Side-chain changes in an antibody Fv designed against a FlgD/Vpr Ig-like domain

The site on this bacterial FlgD/Vpr Ig-like domain-containing protein posed a mixed chemical problem. Its strands and loops placed hydrophobic side chains among amides and charges, so a binder had to cover nonpolar surface without stranding polar groups. All structures and outcomes here were computed, and none was tested experimentally.

Target sequence: MHQNYPNPFNPSTEIRFEIPTARDVQLRIYNQLGQTVRTLVDNRMKAGTYALEWDGQDQMGRSVASGVYFYNLEAGDFNQIRKMTLVK

Starting Fv: VH: QVQLVQSGPEVKKPGASVKVSCKASGYNFTSSIISWVRQAPGQGLEWLGWIMIHVDKTNYAQKFQGRVTMTTDTSTSTASMELRSLRSDDTAVYYCARMPVYDVNADDDDDEGEEYPWGQGTLVTVSS VL: DIQMTQSPVSLSASVGDRVTITCRASQSILKYLNWYQQKPGRAPKLLIYYASRLATGGPSRFSGRGSETEFSLTISSLQPEDFATYYCQQDYSSPYTFGQGTKLEIK

The two are predicted to dock like this:
Amino acid sequence: MHQNYPNPFNPSTEIRFEIPTARDVQLRIYNQLGQTVRTLVDNRMKAGTYALEWDGQDQMGRSVASGVYFYNLEAGDFNQIRKMTLVK
Amino acid sequence: QVQLVQSGPEVKKPGASVKVSCKASGYNFTSSIISWVRQAPGQGLEWLGWIMIHVDKTNYAQKFQGRVTMTTDTSTSTASMELRSLRSDDTAVYYCARMPVYDVNADDDDDEGEEYPWGQGTLVTVSS
Amino acid sequence: DIQMTQSPVSLSASVGDRVTITCRASQSILKYLNWYQQKPGRAPKLLIYYASRLATGGPSRFSGRGSETEFSLTISSLQPEDFATYYCQQDYSSPYTFGQGTKLEIK
Repeated sequence: MHQNYPNPFNPSTEIRFEIPTARDVQLRIYNQLGQTVRTLVDNRMKAGTYALEWDGQDQMGRSVASGVYFYNLEAGDFNQIRKMTLVK
Repeated sequence: QVQLVQSGPEVKKPGASVKVSCKASGYNFTSSIISWVRQAPGQGLEWLGWIMIHVDKTNYAQKFQGRVTMTTDTSTSTASMELRSLRSDDTAVYYCARMPVYDVNADDDDDEGEEYPWGQGTLVTVSS
Repeated sequence: DIQMTQSPVSLSASVGDRVTITCRASQSILKYLNWYQQKPGRAPKLLIYYASRLATGGPSRFSGRGSETEFSLTISSLQPEDFATYYCQQDYSSPYTFGQGTKLEIK
């Protein structure tokens, strides 16, 4: 999973990742308190290269505040978490 | 008072494991991230990883991936770090620390005065 | 891994002096830069985070500045209690690497 681009971002950023073989994939966004802000992916995905957008909105479609957010990709045994900065 | 209090020093043989504990008090432990950092004698600081407590998510330095496990017990406000397959170059003081929160979501006054303490350190000596 | 290079490695100064320590990152880290003070036999203490924010309880004589690859920590009027080793750390990309440290000695 790659670092998001742009970073910092307002209000949208792109998260790129590769899935080598079909597997269950979860991509979630957390705030610094560890609360889940958004689930971008929670399903089985085929092998491939993916680019997903986060629009700076929570799961209810509300805009989140400026700040640092974490995004976590889980895909089988793969687990990676990275930091991104929303600046409005 | 905001503090992190660590377990006592450990002496281990190569190939063993060590578990260092870190008990938090005086702040919201569950809504925080605990980092683990070590310092070999006379050397600088080396980051091992962190744990995001609320969701039990970890981020390990690749150098330690496969050898380190970070856990928490929220009922006792305790973070723990286990390092396996110890070598002599793992001899160091191990620190837990509350990771600084850059949280512009909390631009009101109740975020002023947040403290980011370090534990007092735990000496782990690995020798034959 | 992002390398953090501090300069100078050691420094002697008098009480009342203005002191500046620099930290250079091998690639852009935006403003994800922290400064720590460590006294002999003690744990590090957070002084500055996000390049320029003074940590709670930090003396106002400490200030940080910089972005991207070049950062500095300034002590406006050195006090006897400022004798310590200072570390920068990036927390932009894992592993969150530290600089090698700057030992500040009081003349």

Numbering ran sequentially along each chain, and each round was built on the baseline, the best design to that point.

Round 1 introduced heavy-chain K57W in CDR-H2, where the lysine formed a salt bridge with target E74. Predicted affinity came out far behind the baseline, and the variant had no reliable binding pose. Tryptophan probably cost the charge pairing while adding awkward bulk.

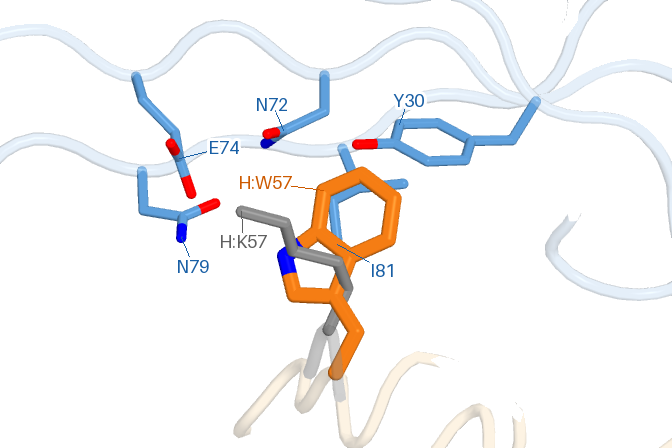
Heavy-chain K57W near target Y30, N72, E74, N79 and I81, with the old side chain gray, the new one orange and target residues blue. In every panel, a dashed line is a polar contact in that particular model; only those that persist from model to model count as bonds in the text.

Round 2 combined heavy-chain S31T/I33R/H54L with light-chain Y32R. The heavy-chain residues had touched target L33, F70 and G34, respectively, while the tyrosine lay against target V68 and K83 and hydrogen-bonded to T85. The predicted effect on binding was strongly unfavorable, and the complex could not be modelled with confidence. Arginines beside hydrophobic surface and a target lysine were plausible causes, although no mutation was isolated.

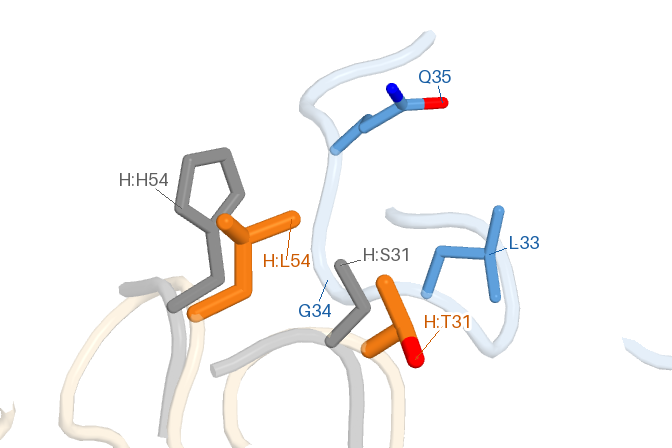
Heavy-chain H54L and S31T, laid onto the earlier pose, near target L33, G34 and Q35.

Round 3 tested heavy-chain H54I/Y102R/D103T/N105H. H54 touched target G34, and in CDR-H3, Y102 rested on target V68 and made a backbone hydrogen bond to Q32. D103 had no stable partner, and N105 only grazed target A65 and S66. The variant was predicted to be a much worse binder, with an unresolved pose. A charge beside target V68 may have contributed, but the mutations could not be separated.

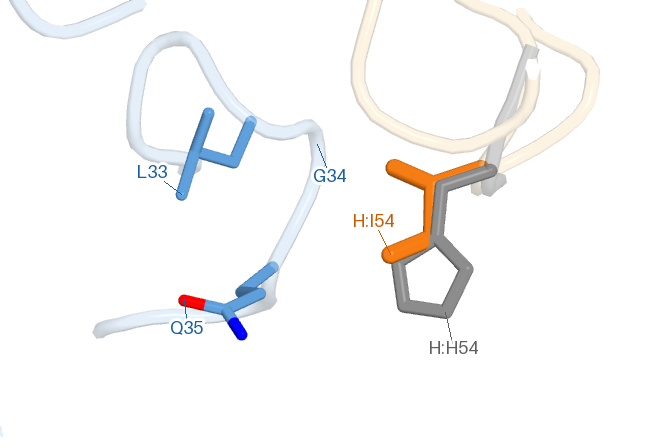
Heavy-chain H54I, laid onto the earlier pose, near target L33, G34 and Q35.

Round 4 made light-chain Y32W, replacing the CDR-L1 tyrosine that met target V68, K83 and T85. Against the baseline, it likely lost heavily on binding, and no dependable pose emerged. In these surroundings the larger ring may have fitted too poorly to repay the loss of the tyrosine hydroxyl.

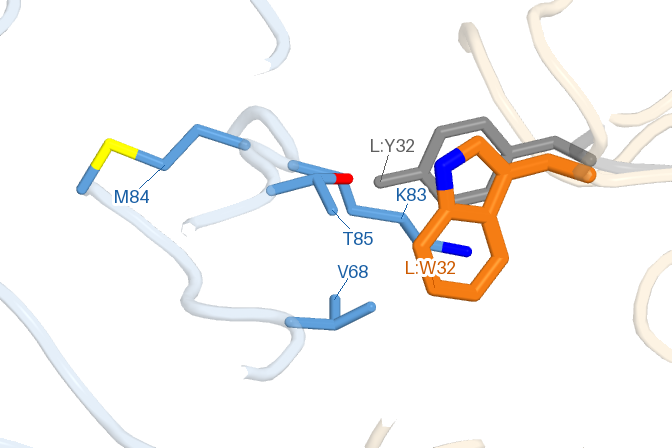
Light-chain Y32W, laid onto the earlier pose, near target V68, K83, M84 and T85.

Round 5 made heavy-chain N59F in CDR-H2, where the asparagine touched target I81. The Fv was expected to remain about as able to bind, and the mutation was not kept. The ring reached target N72 and N79 as well as I81, with small contact gains and a loss elsewhere. Covering polar amides with a nonpolar ring may have brought little net benefit.

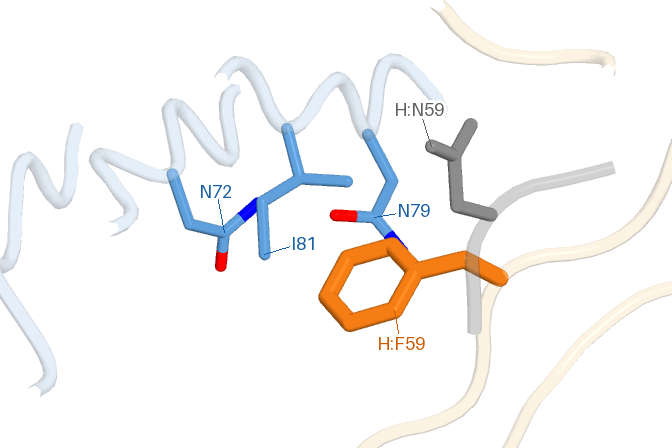
Heavy-chain N59F near target N72, N79 and I81.

Round 6 made heavy-chain Y102V, at the residue contacting target Q32 and V68. Predicted binding improved, and this became the baseline. Valine preserved both the backbone hydrogen bond and the nonpolar contact, so the contacts did not explain the gain. The aromatic ring was evidently dispensable.

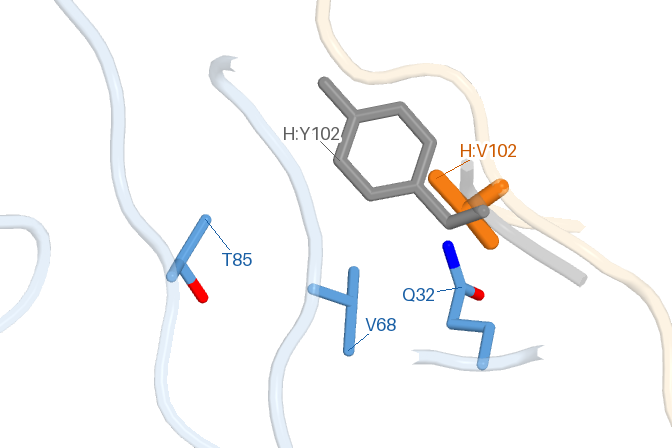
Heavy-chain Y102V near target Q32, V68 and T85.

Round 7 made heavy-chain V55S, where the CDR-H2 valine leaned on target Y30. Computed affinity fell behind the baseline. Serine still touched Y30, and heavy-chain H54 gained target Q35, but the smaller, polar side chain probably gave up nonpolar burial without a compensating hydrogen bond.

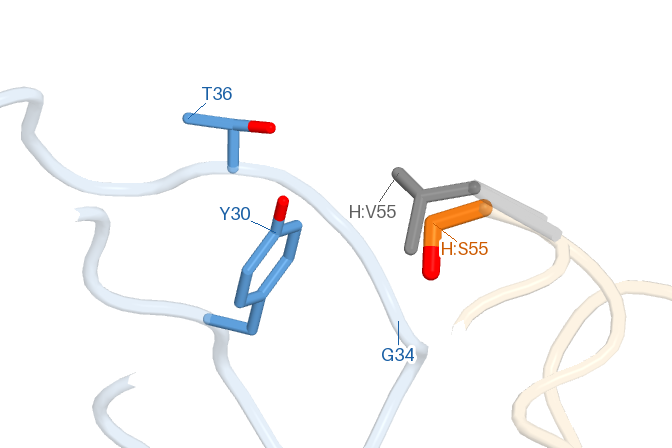
Heavy-chain V55S near target Y30, G34 and T36.

Round 8 made light-chain Y92D in CDR-L3, where the tyrosine lay against target Q3 and hydrogen-bonded to Q3 and N7. The predicted effect on binding was unfavorable. Aspartate only brushed target K83, and light-chain L30 lost target N7. The short carboxylate apparently neither reached the old partners nor paired with the lysine.

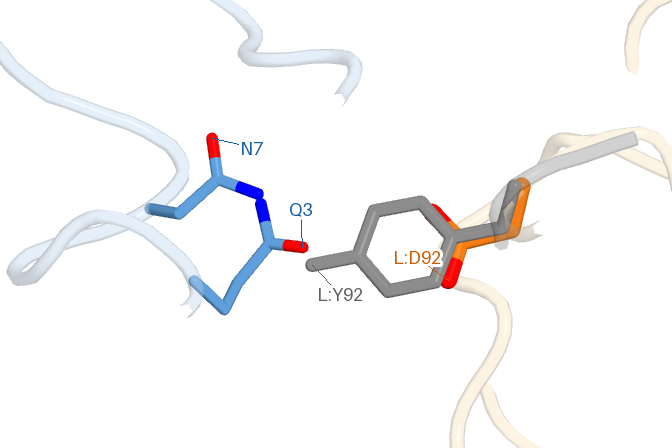
Light-chain Y92D near target Q3 and N7.

Round 9 tested heavy-chain M52I/V55I/V102Y/D110E. M52 spanned target Y30, G34 and F70, V55 touched Y30, V102 met Q32 and V68, and D110 had no lasting contact. The variant was predicted to be a far poorer binder and could not be placed reliably. Branched isoleucine may have fitted less well than flexible methionine, but the set also undid the round 6 mutation.

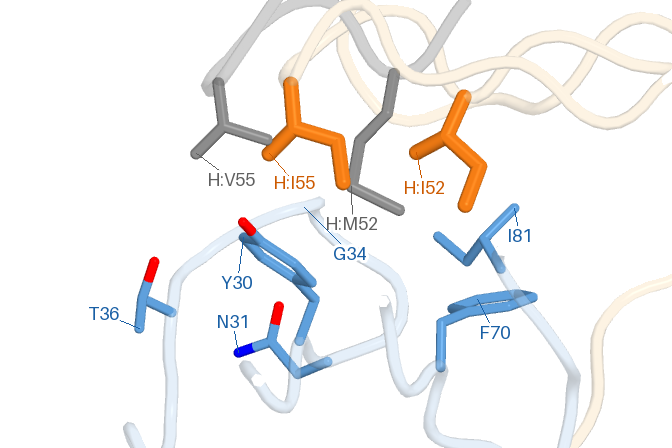
Heavy-chain M52I and V55I near target Y30, N31, G34, T36, F70 and I81.

Round 10 tested light-chain D91W/Y92M/S93T/Y96V. D91 held target K83 through a salt bridge and a backbone hydrogen bond, and Y92 bonded to target Q3 and N7. S93 skimmed target R82, and Y96 skimmed F70 and K83. Against the baseline, the variant likely lost by a wide margin on binding, and its pose was uncertain. Removing the counter-charge for K83 was a reasonable but unproven explanation.

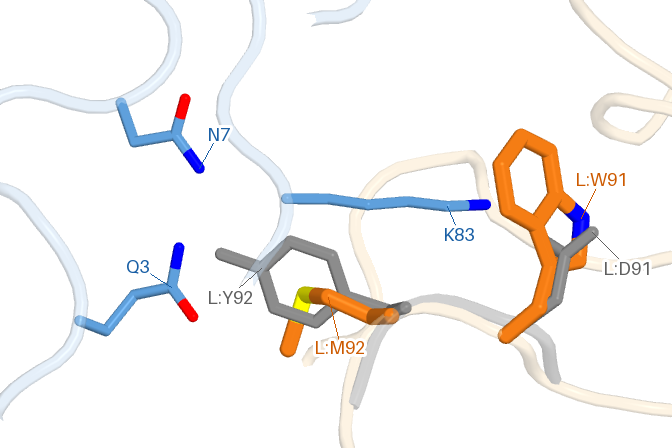
Light-chain Y92M and D91W, laid onto the earlier pose, near target Q3, N7 and K83.

Round 11 made light-chain Y92P, again replacing the partner of target Q3 and N7. This was expected to leave the Fv much less able to bind, and no trustworthy pose was found. Proline restricts the backbone and lacks an amide hydrogen, so it may have distorted the loop beside light-chain D91.

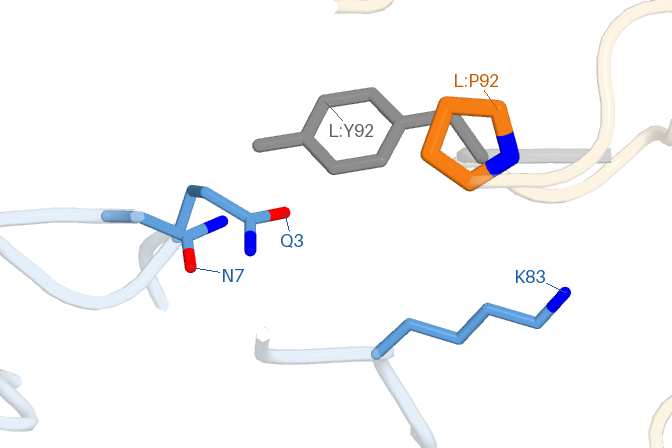
Light-chain Y92P, laid onto the earlier pose, near target Q3, N7 and K83.

Round 12 made heavy-chain I33S in CDR-H1, where the isoleucine sat against target F70. Predicted binding deteriorated sharply. Serine made no persistent contact, suggesting that this position needed enough nonpolar bulk to reach the target ring.

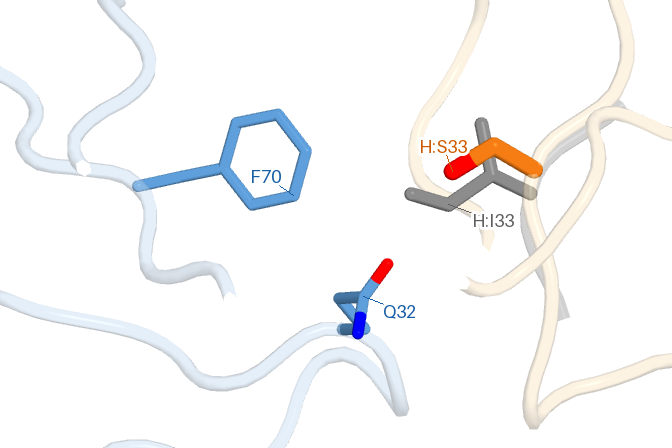
Heavy-chain I33S near target Q32 and F70.

Round 13 combined heavy-chain I33F/V55S/N59F with light-chain Y92I. The heavy-chain residues had touched target F70, Y30 and I81, respectively, and the tyrosine had engaged Q3 and N7. Predicted affinity came out ahead, and the whole set entered the baseline.

Heavy-chain F33 covered target Q32, L33 and G34 as well as F70, and heavy-chain F59 again spread over N72, N79 and I81. Heavy-chain S55 now hydrogen-bonded to the target G34 backbone, a bond absent in round 7. Light-chain I92 kept target Q3 and made a main-chain hydrogen bond with K83, while light-chain S93 bonded to R82. Broader coverage and new hydrogen bonds probably acted together, and no single mutation could be credited.

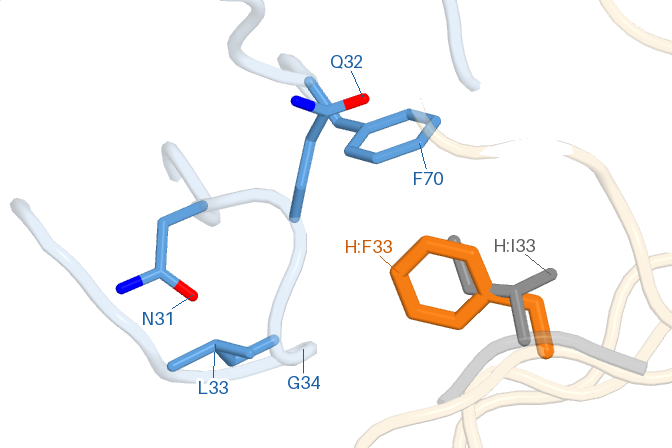
Heavy-chain I33F near target N31, Q32, L33, G34 and F70.

Round 14 combined heavy-chain W50F with light-chain K31G/Y32W/I92Y. Heavy-chain W50, in CDR-H2, covered target F70 and I81. Light-chain K31 had no stable contact, Y32 met target V68, K83 and T85, and I92 met Q3 and K83. The predicted effect on binding was favorable, and this variant became the baseline.

Heavy-chain F50 retained only target I81, and light-chain G31 remained out of contact. Light-chain W32 lay against target V68 and K83 without bonding to T85, which heavy-chain V104 now touched. Light-chain Y92 rested on target R82 and K83 and kept the main-chain bond, while light-chain S93 and S94 gained hydrogen bonds to target Q80 and the I81 backbone. CDR-L3 thus appeared to settle along the target strand. The contrast with round 4 suggested that tolerance of tryptophan depended on the surrounding residues.

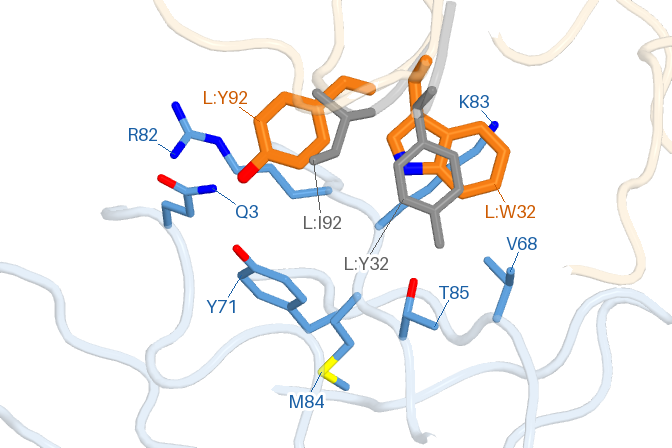
Light-chain I92Y and Y32W near target Q3, V68, Y71, R82, K83, M84 and T85.

Round 15 combined heavy-chain F59N/V102Y/V104P with light-chain W32Y. F59 covered target N72, N79 and I81, V102 bonded to Q32, V104 touched V68 and T85, and W32 met V68 and K83. The variant was predicted to be a worse binder. Heavy-chain N59 bonded to the target I81 backbone, light-chain Y32 recovered T85, and heavy-chain P104 added G67. However, heavy-chain Y102 lost the bond to target Q32, and contacts with target L33, G34 and R82 thinned. These losses may have outweighed the gains.

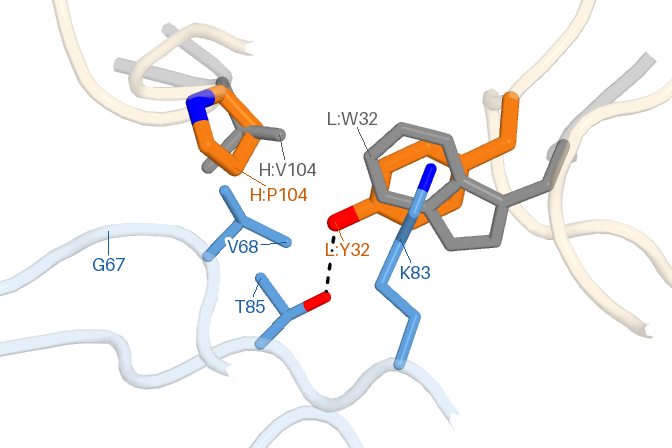
Heavy-chain V104P and light-chain W32Y near target G67, V68, K83 and T85.

Round 16 tested heavy-chain F33I/F50W/F59N/V102Y. F33 covered target Q32, L33, G34 and F70, F50 touched I81, F59 spanned N72, N79 and I81, and V102 bonded to Q32. Against the baseline, the variant likely lost badly on binding. The modelled Fv moved to another surface, with heavy-chain I33 on target G48, W50 grazing P20 and A47, Y102 along T49 to A51, and N59 unengaged. Each had been a starting residue, so they probably no longer suited the other accumulated mutations.

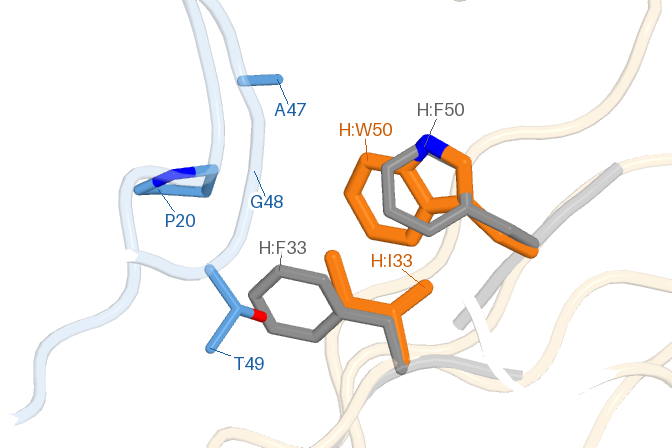
Heavy-chain F33I and F50W, with the old binder laid onto the new pose, near target P20, A47, G48 and T49.

The best design was that of round 14, carrying heavy-chain I33F/W50F/V55S/N59F/Y102V and light-chain K31G/Y32W. It had a confidently modelled interface and was predicted to bind far better than the starting Fv.

Final Fv: VH: QVQLVQSGPEVKKPGASVKVSCKASGYNFTSSFISWVRQAPGQGLEWLGFIMIHSDKTFYAQKFQGRVTMTTDTSTSTASMELRSLRSDDTAVYYCARMPVVDVNADDDDDEGEEYPWGQGTLVTVSS VL: DIQMTQSPVSLSASVGDRVTITCRASQSILGWLNWYQQKPGRAPKLLIYYASRLATGGPSRFSGRGSETEFSLTISSLQPEDFATYYCQQDYSSPYTFGQGTKLEIK

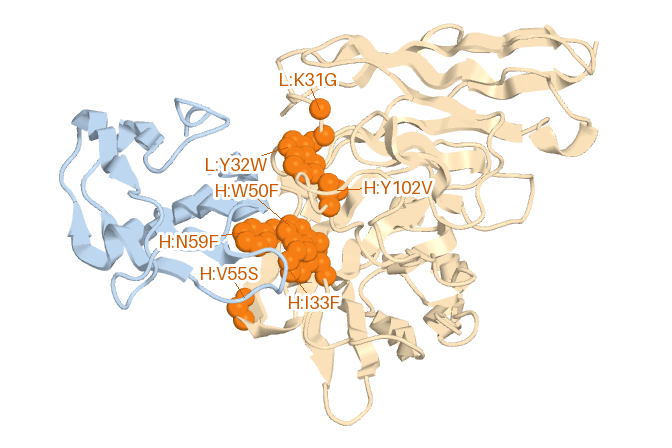
The final complex, with the target pale blue, the binder pale orange and side chains differing from the start as orange spheres.

Overall, the predictions favored nonpolar coverage of target Y30, F70 and I81, supplied by phenylalanines at heavy-chain 33, 50 and 59 and methionine at 52. They favored retaining heavy-chain K57 opposite target E74 and, less directly, light-chain D91 opposite K83. Valine was preferred to tyrosine at heavy-chain 102, whose backbone bonded to target Q32. The best design also placed an aromatic light-chain 32 against target V68 and K83, and hydrogen-bonded light-chain 92 to 94 along target Q80 to K83. The predictions disfavored tryptophan at heavy-chain 57, serine at heavy-chain 33, and aspartate or proline at light-chain 92. Heavy-chain V55S and light-chain Y32W were unfavorable alone and were supported only alongside other mutations.